# A minibinder on the helical face of an archaeal HEAT repeat protein

The binder covered a row of helices on an archaeal HEAT repeat domain-containing protein, along with part of its C-terminal tail. That surface mixed aromatic and aliphatic side chains with histidines, glutamates and arginines, and the 84-residue minibinder lay across it using its second and third helices. All structures and effects on binding described here were computed, and none was measured.

Target sequence: MNKADAKNLLLEEMEEAFYRKDVEYFKALLKHEDFDIRARAVCILVEIAEGEDAVEPICDVLLNDPNALVRHEAAFSLGQMGYAKAVDALISAMLKDDSPFVRHEAAIALGVIGSESARRALIQALNDESKEVRESAEIALVNLDYLAYSRQKGSSSVNSRFARLTGG

Starting binder sequence: DLDDLYFVIEMMLMDIARQLRERAEESGSIDEEDVSIMVKIMETELRVIRKNFDDPETILLAAEMLFSKYLRFIREFQRKNRSS

The two are predicted to dock like this:
């Protein structure tokens, strides 16, 4: 069987697993040899996992996957999921990942989550060597300021502006 | 050729930005500041992709994943507004 045929069979299998909402199947695909399969599995887990079930596996991807696109998608997905338990992993990625592609997305994701505990790290990221990381940290800090202001006005229903804009 | 690839990708970004502005003008539920932030994020993402990858397969996947997020948002936005 050639690679194209094998990949087509895998994509069909993934589609069936997606309709079954088979979370354990996609968690296993986070270890797949092909980086594009790992990236897709991260995104699918966000759509099908219940609650915080996928947060720890995706944090592991963010911190340990050898491919920067996969780590980037993990950062995006953790932001979309919105759970505070991802904040420490995102801070680590924002400050320490070798790739500005990952660091900038981790900054955006911290802004999407909106946890005040990320503020000090975001301020530190304003000194990143990458203009795009600095810009992303600025955007995230503006969102934290917006959420802090809204809490002072007693609004409990304010959604993160970024969640609507990046999460669809 | 990477320059040709990025030309196409940037044309798609401009088209998505145009669609976002049209939806903001039509409904008012997304204001111009929201659209400006979305476009800024897409432009930042594209610059980072361009600076960090030179492999067409990775560039195409990254662009596909970026644009599909915004295209899904636009489609969901249109569906909601047609039902109102």
């Amino acid at each position: 069987m050639n690679k194209a045929d094998a990949k087509n069979l895998l994509l069909e299998e993934m589609e069936e697993a997606f309709y079954r909402k088979d979370v354990e199947y996609f968690k296993a695909l986070l270890k797949h040899e092909d980086f594009d399969i790992r990236a897709r599995a991260v995104c699918i887990l966000v759509e099908i996992a219940e609650g915080e079930d996928a947060v720890e596996p995706i944090c592991d991807v963010l911190l340990n996957d050898p491919n920067a696109l996969v780590r980037h998608e993990a950062a995006f997905s953790l932001g979309q999921m919105g759970y505070a338990k991802a904040v420490d992993a995102l801070i680590s990625a924002m400050l320490k990942d070798d790739s500005p592609f990952v660091r900038h997305e981790a900054a955006i994701a911290l802004g999407v989550i909106g946890s005040e505990s990320a503020r000090r790290a975001l301020i530190q990221a304003l000194n990143d060597e990458s203009k795009e990381v600095r810009e992303s940290a600025e955007i995230a800090l503006v969102n934290l300021d917006y959420l802090a202001y809204s809490r002072q006005k007693g609004s409990s229903s304010v959604n993160s502006r970024f969640a609507r804009l990046t999460g669809g | 050729d990477l320059d040709d690839l990025y030309f196409v990708i940037e044309m798609m970004l401009m088209d998505i930005a145009r669609q976002l502005r049209e939806r903001a003008e039509e409904s008012g539920s997304i204001d111009e500041e929201d659209v400006s932030i979305m476009v800024k994020i897409m432009e930042t993402e594209l610059r980072v992709i361009r600076k960090n990858f030179d492999d067409p397969e990775t560039i195409l996947l990254a662009a596909e994943m970026l644009f599909s997020k915004y295209l899904r948002f636009i489609r969901e936005f249109q569906r909601k507004n047609r039902s109102s």

Each design was made from the best one so far, the baseline, and compared with it.

## Helix 2 and the loop leading into it

The first design, E45T, ranked about level with the starting binder. Glu45 in binder helix 2 had hydrogen-bonded to the target's His72 and His104 while sitting near the like charge of its Glu105. Threonine kept only a contact with His104, so losing the bonds and relieving the repulsion may have cancelled out. The baseline stayed as it was.

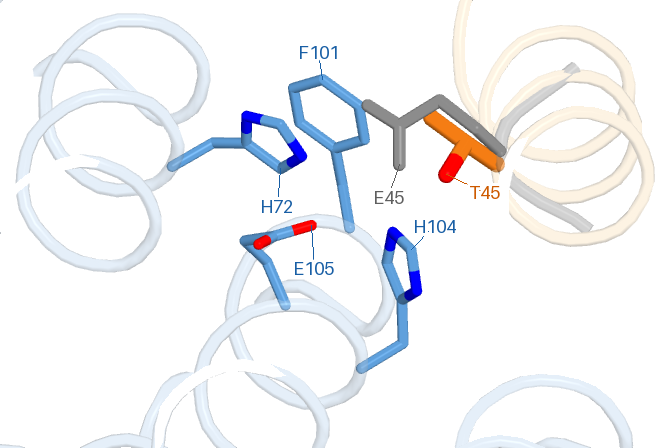
E45T, with the old side chain in gray, the new one in orange, and target His72, Phe101, His104 and Glu105 in blue. Throughout, dashed lines are the polar contacts of just the one model drawn; some don't hold up in repeat predictions, and the text doesn't count them.

V48L, one turn along, was predicted to strengthen binding. Valine had rested against the target's Phe101, His104 and Glu132, and leucine kept all three while also reaching Pro100. A slightly longer hydrophobic side chain probably filled the space among these rings better. This design became the baseline.

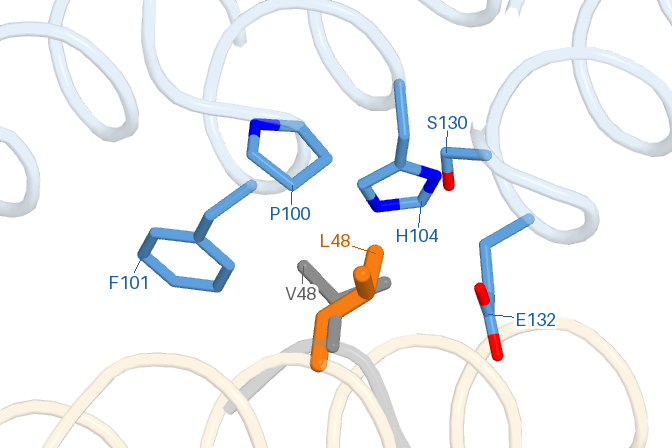
V48L beside target Pro100, Phe101, His104 and Glu132.

K40R left predicted binding essentially unchanged. The binder's lysine had only grazed target Ile139, and arginine lay more fully against it, but the extra contact brought no clear benefit. Lys40 was retained.

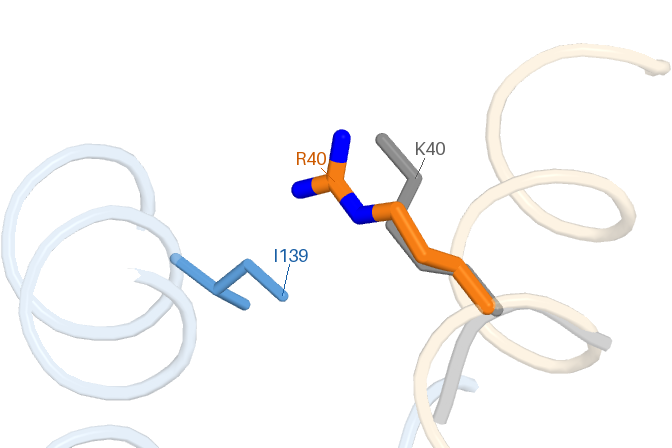
K40R next to target Ile139.

S29V and D34G, made together, ranked higher. Binder position 29, in the loop before helix 2, traded a glancing contact with target Arg164 for one with Asn159. Glycine at 34 gave up the aspartate's salt bridge to target Arg161. These contacts did not explain the gain, and neither mutation was tested alone. Both were carried forward.

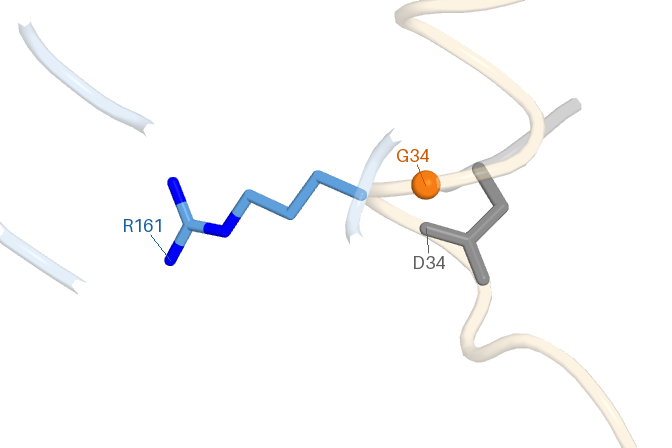
D34G near target Arg161.

## Across helices 2 and 3

With K69E, the design was about as likely to bind as the baseline, by the model. Lys69 in binder helix 3 had formed a salt bridge with target Glu73 and leaned against Phe76. Glutamate kept the aromatic contact but put two negative charges close together, which suggested that the salt bridge had been worth little. The mutation was not kept.

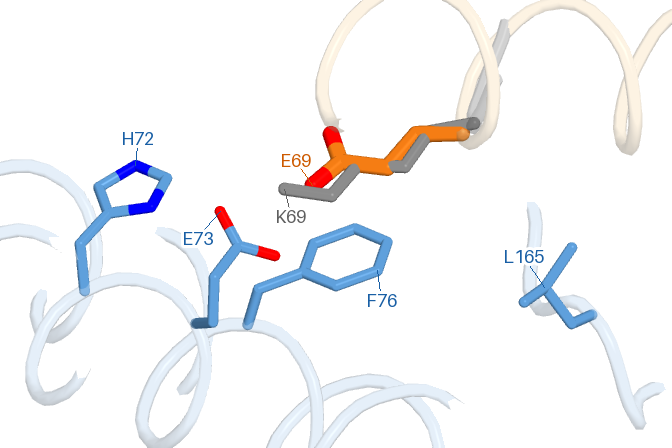
K69E facing target Glu73 and Phe76.

The pair L48E and F53Y was predicted to bind far worse. Binder Leu48 had sat among the target's Pro100, Phe101, His104 and Glu132, while Phe53, in the loop after helix 2, had covered target Ala68, Leu69 and Phe101. The mutant could not be placed on the target reliably, so there were no new contacts to read. Burying a carboxylate beside Glu132 was a plausible cause, but the added hydroxyl at 53 could also have contributed. Both mutations were dropped.

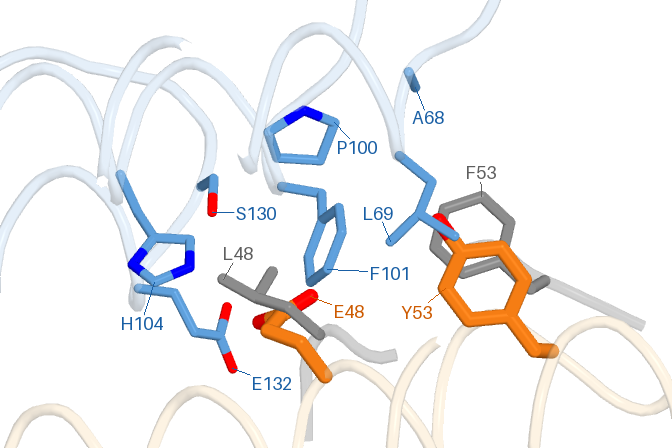
L48E and F53Y with target Ala68, Leu69, Pro100, Phe101, His104 and Glu132.

Combining M38V with R72Y gave a design that ranked lower. Met38 in binder helix 2 had touched Ala163 in the target's tail, whereas valine met Thr166. Arg72 in helix 3 had made a salt bridge to target Glu47 and lain against Leu165, but tyrosine only brushed Glu47 and Gln80. The binder also shifted, and its Glu33 lost a salt bridge to target Arg161. Either mutation could have been responsible, and neither was kept.

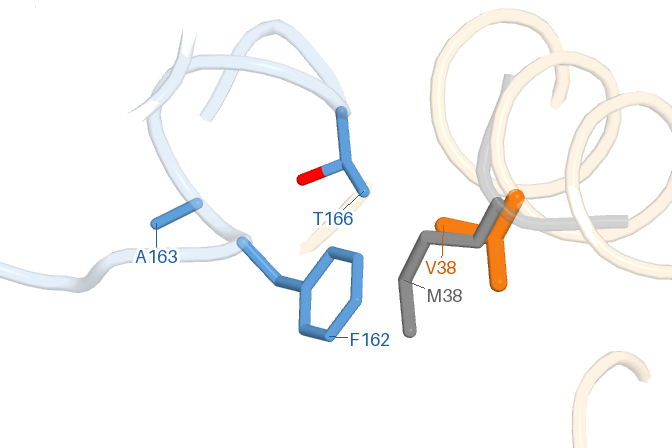
M38V near target Phe162, Ala163 and Thr166.

I37G was predicted to weaken binding. The binder's isoleucine had nestled against Arg161 and Phe162 in the target's tail, and glycine made no lasting contact. The loss probably reflected the missing hydrophobic surface, perhaps along with glycine's tendency to loosen a helix. Ile37 stayed.

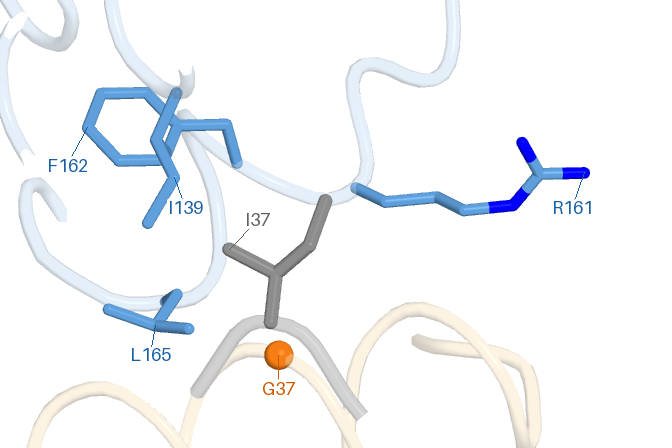
I37G beside target Arg161 and Phe162.

L48Y made the design far less likely to bind, by the model. Tyrosine kept the leucine's contacts with target Pro100, Phe101, His104 and Glu132, and added hydrogen bonds to Ser130 and the backbone of Val133. Nearby, binder Arg47 lost its salt bridge to target Glu135. The contacts alone hardly accounted for so large a drop, though the ring may have been too bulky for a space that suited leucine. The baseline kept Leu48.

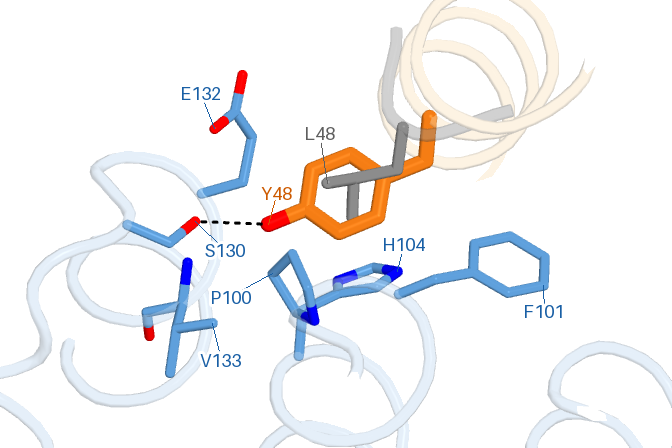
L48Y among target Pro100, Phe101, His104, Ser130, Glu132 and Val133.

## Helix 3 and the target's tail

F73Y ranked much the same as the baseline. The binder's phenylalanine had lain against target Ala163 and Leu165. Tyrosine touched Leu165 and Thr166 and hydrogen-bonded to the backbone of both. Bonds to a probably mobile tail may have offered little over bonds to water, and the mutation was set aside.

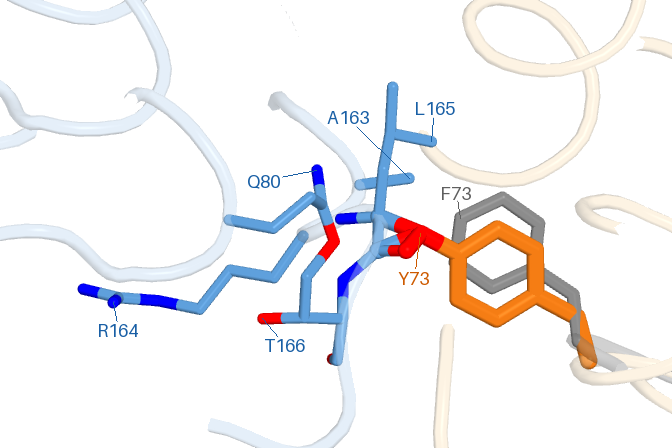
F73Y against target Ala163, Leu165 and Thr166.

K69H was predicted to bind better. Histidine replaced the lysine's salt bridge to target Glu73 with a hydrogen bond and stayed in contact with Phe76. Since reversing the charge here had made little difference, the gain may have come from a compact ring that suited both the acidic and the aromatic neighbor. This became the new baseline.

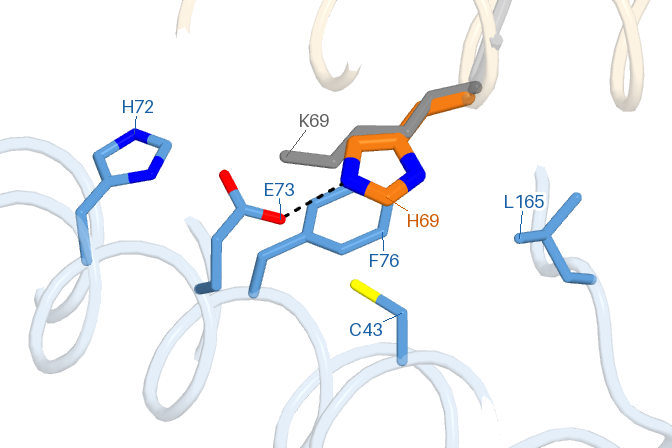
K69H with target His72, Glu73 and Phe76.

Together, E33R and R72L were predicted to weaken binding. Binder Glu33 had paired with target Arg161, whereas arginine only skimmed Gly167 and Gly168. Leucine at 72 lost the salt bridge to target Glu47 and the contact with Leu165. Removing both charge pairs was a reasonable explanation, although their shares could not be separated. Neither mutation was carried forward.

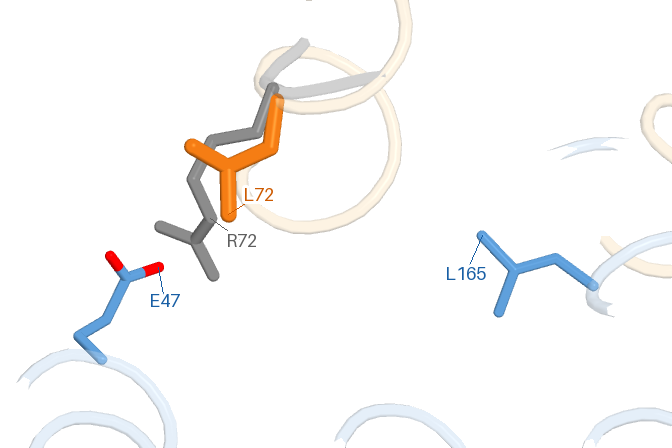
R72L near target Glu47 and Leu165.

## Polar positions along helix 2

N52E made no clear difference to predicted binding. The binder's asparagine had touched target Pro100, while glutamate hydrogen-bonded to Ser99 and lay against Phe101. The neighboring binder Phe53 lost its contact with target Ala68, so the exchange may have been an even one. Asn52 remained.

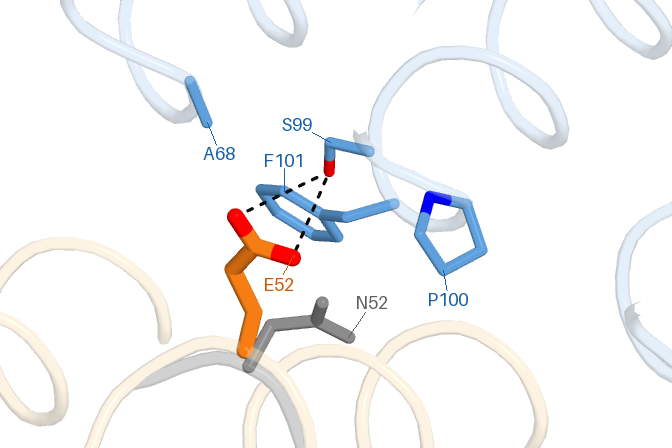
N52E beside target Ser99, Pro100 and Phe101.

The E45D design ranked alongside the baseline. Although shorter, aspartate preserved the hydrogen bonds to target His72 and His104, as well as the unfavorable closeness to Glu105. With the chemistry so little altered, an even result made sense, and Glu45 was kept.

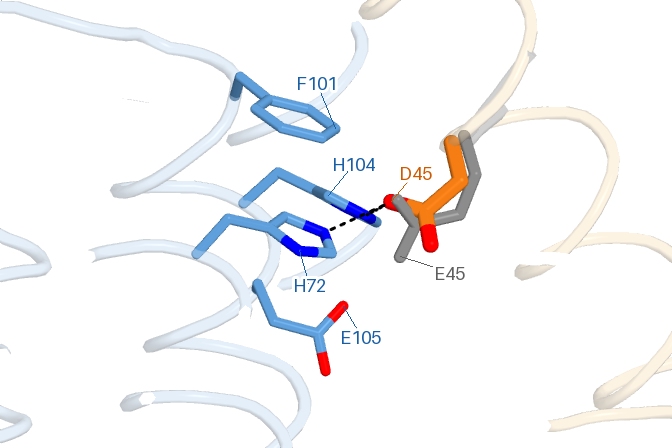
E45D with target His72, His104 and Glu105.

T44I with R47K was predicted to bind about as well as the baseline. Isoleucine touched target His104 and Glu132, just as the binder's threonine had. Lysine lost the arginine's salt bridges to target Glu132 and Glu135, retaining only a faint contact with Glu132. Either those bridges mattered little or the more hydrophobic isoleucine compensated for them. The pair was not adopted.

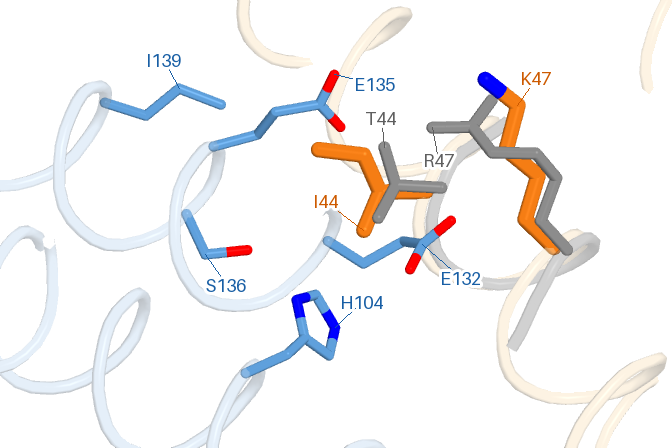
T44I and R47K facing target His104, Glu132 and Glu135.

## The whole interface

The best design carried S29V, D34G, V48L and K69H. It ranked far higher than the starting binder, and its interface was predicted with confidence.

Final binder sequence: DLDDLYFVIEMMLMDIARQLRERAEESGVIDEEGVSIMVKIMETELRLIRKNFDDPETILLAAEMLFSHYLRFIREFQRKNRSS

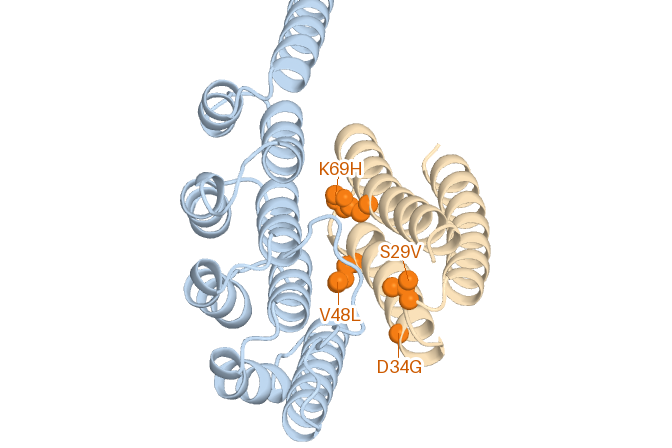
The final complex, with the target in pale blue, the binder in pale orange, and side chains that differ from the start as orange spheres.

## What the target wants from a binder

The predictions favored a medium-sized aliphatic side chain at binder position 48, against target Pro100, Phe101 and His104, where leucine ranked above valine and far above tyrosine. They also favored histidine at 69, between target Glu73 and Phe76, and isoleucine over glycine at 37, against target Phe162. Binder Phe53, Leu61 and Met65 extended the modelled hydrophobic contact over target Phe35, Ala39 and Leu69, but none was tested alone.

Binder Glu33 and Arg72, paired with target Arg161 and Glu47, seemed worth keeping, as did Met38, although the evidence came only from double mutants. The same caution applied to the gain from Val29 and Gly34. Binder positions 40, 44, 45, 47, 52 and 73 tolerated the replacements tried, and added hydrogen bonds were no guarantee of a higher rank. Above all, the predictions argued against a bulky ring, and probably an acidic side chain, at 48, and against removing the side chain at 37.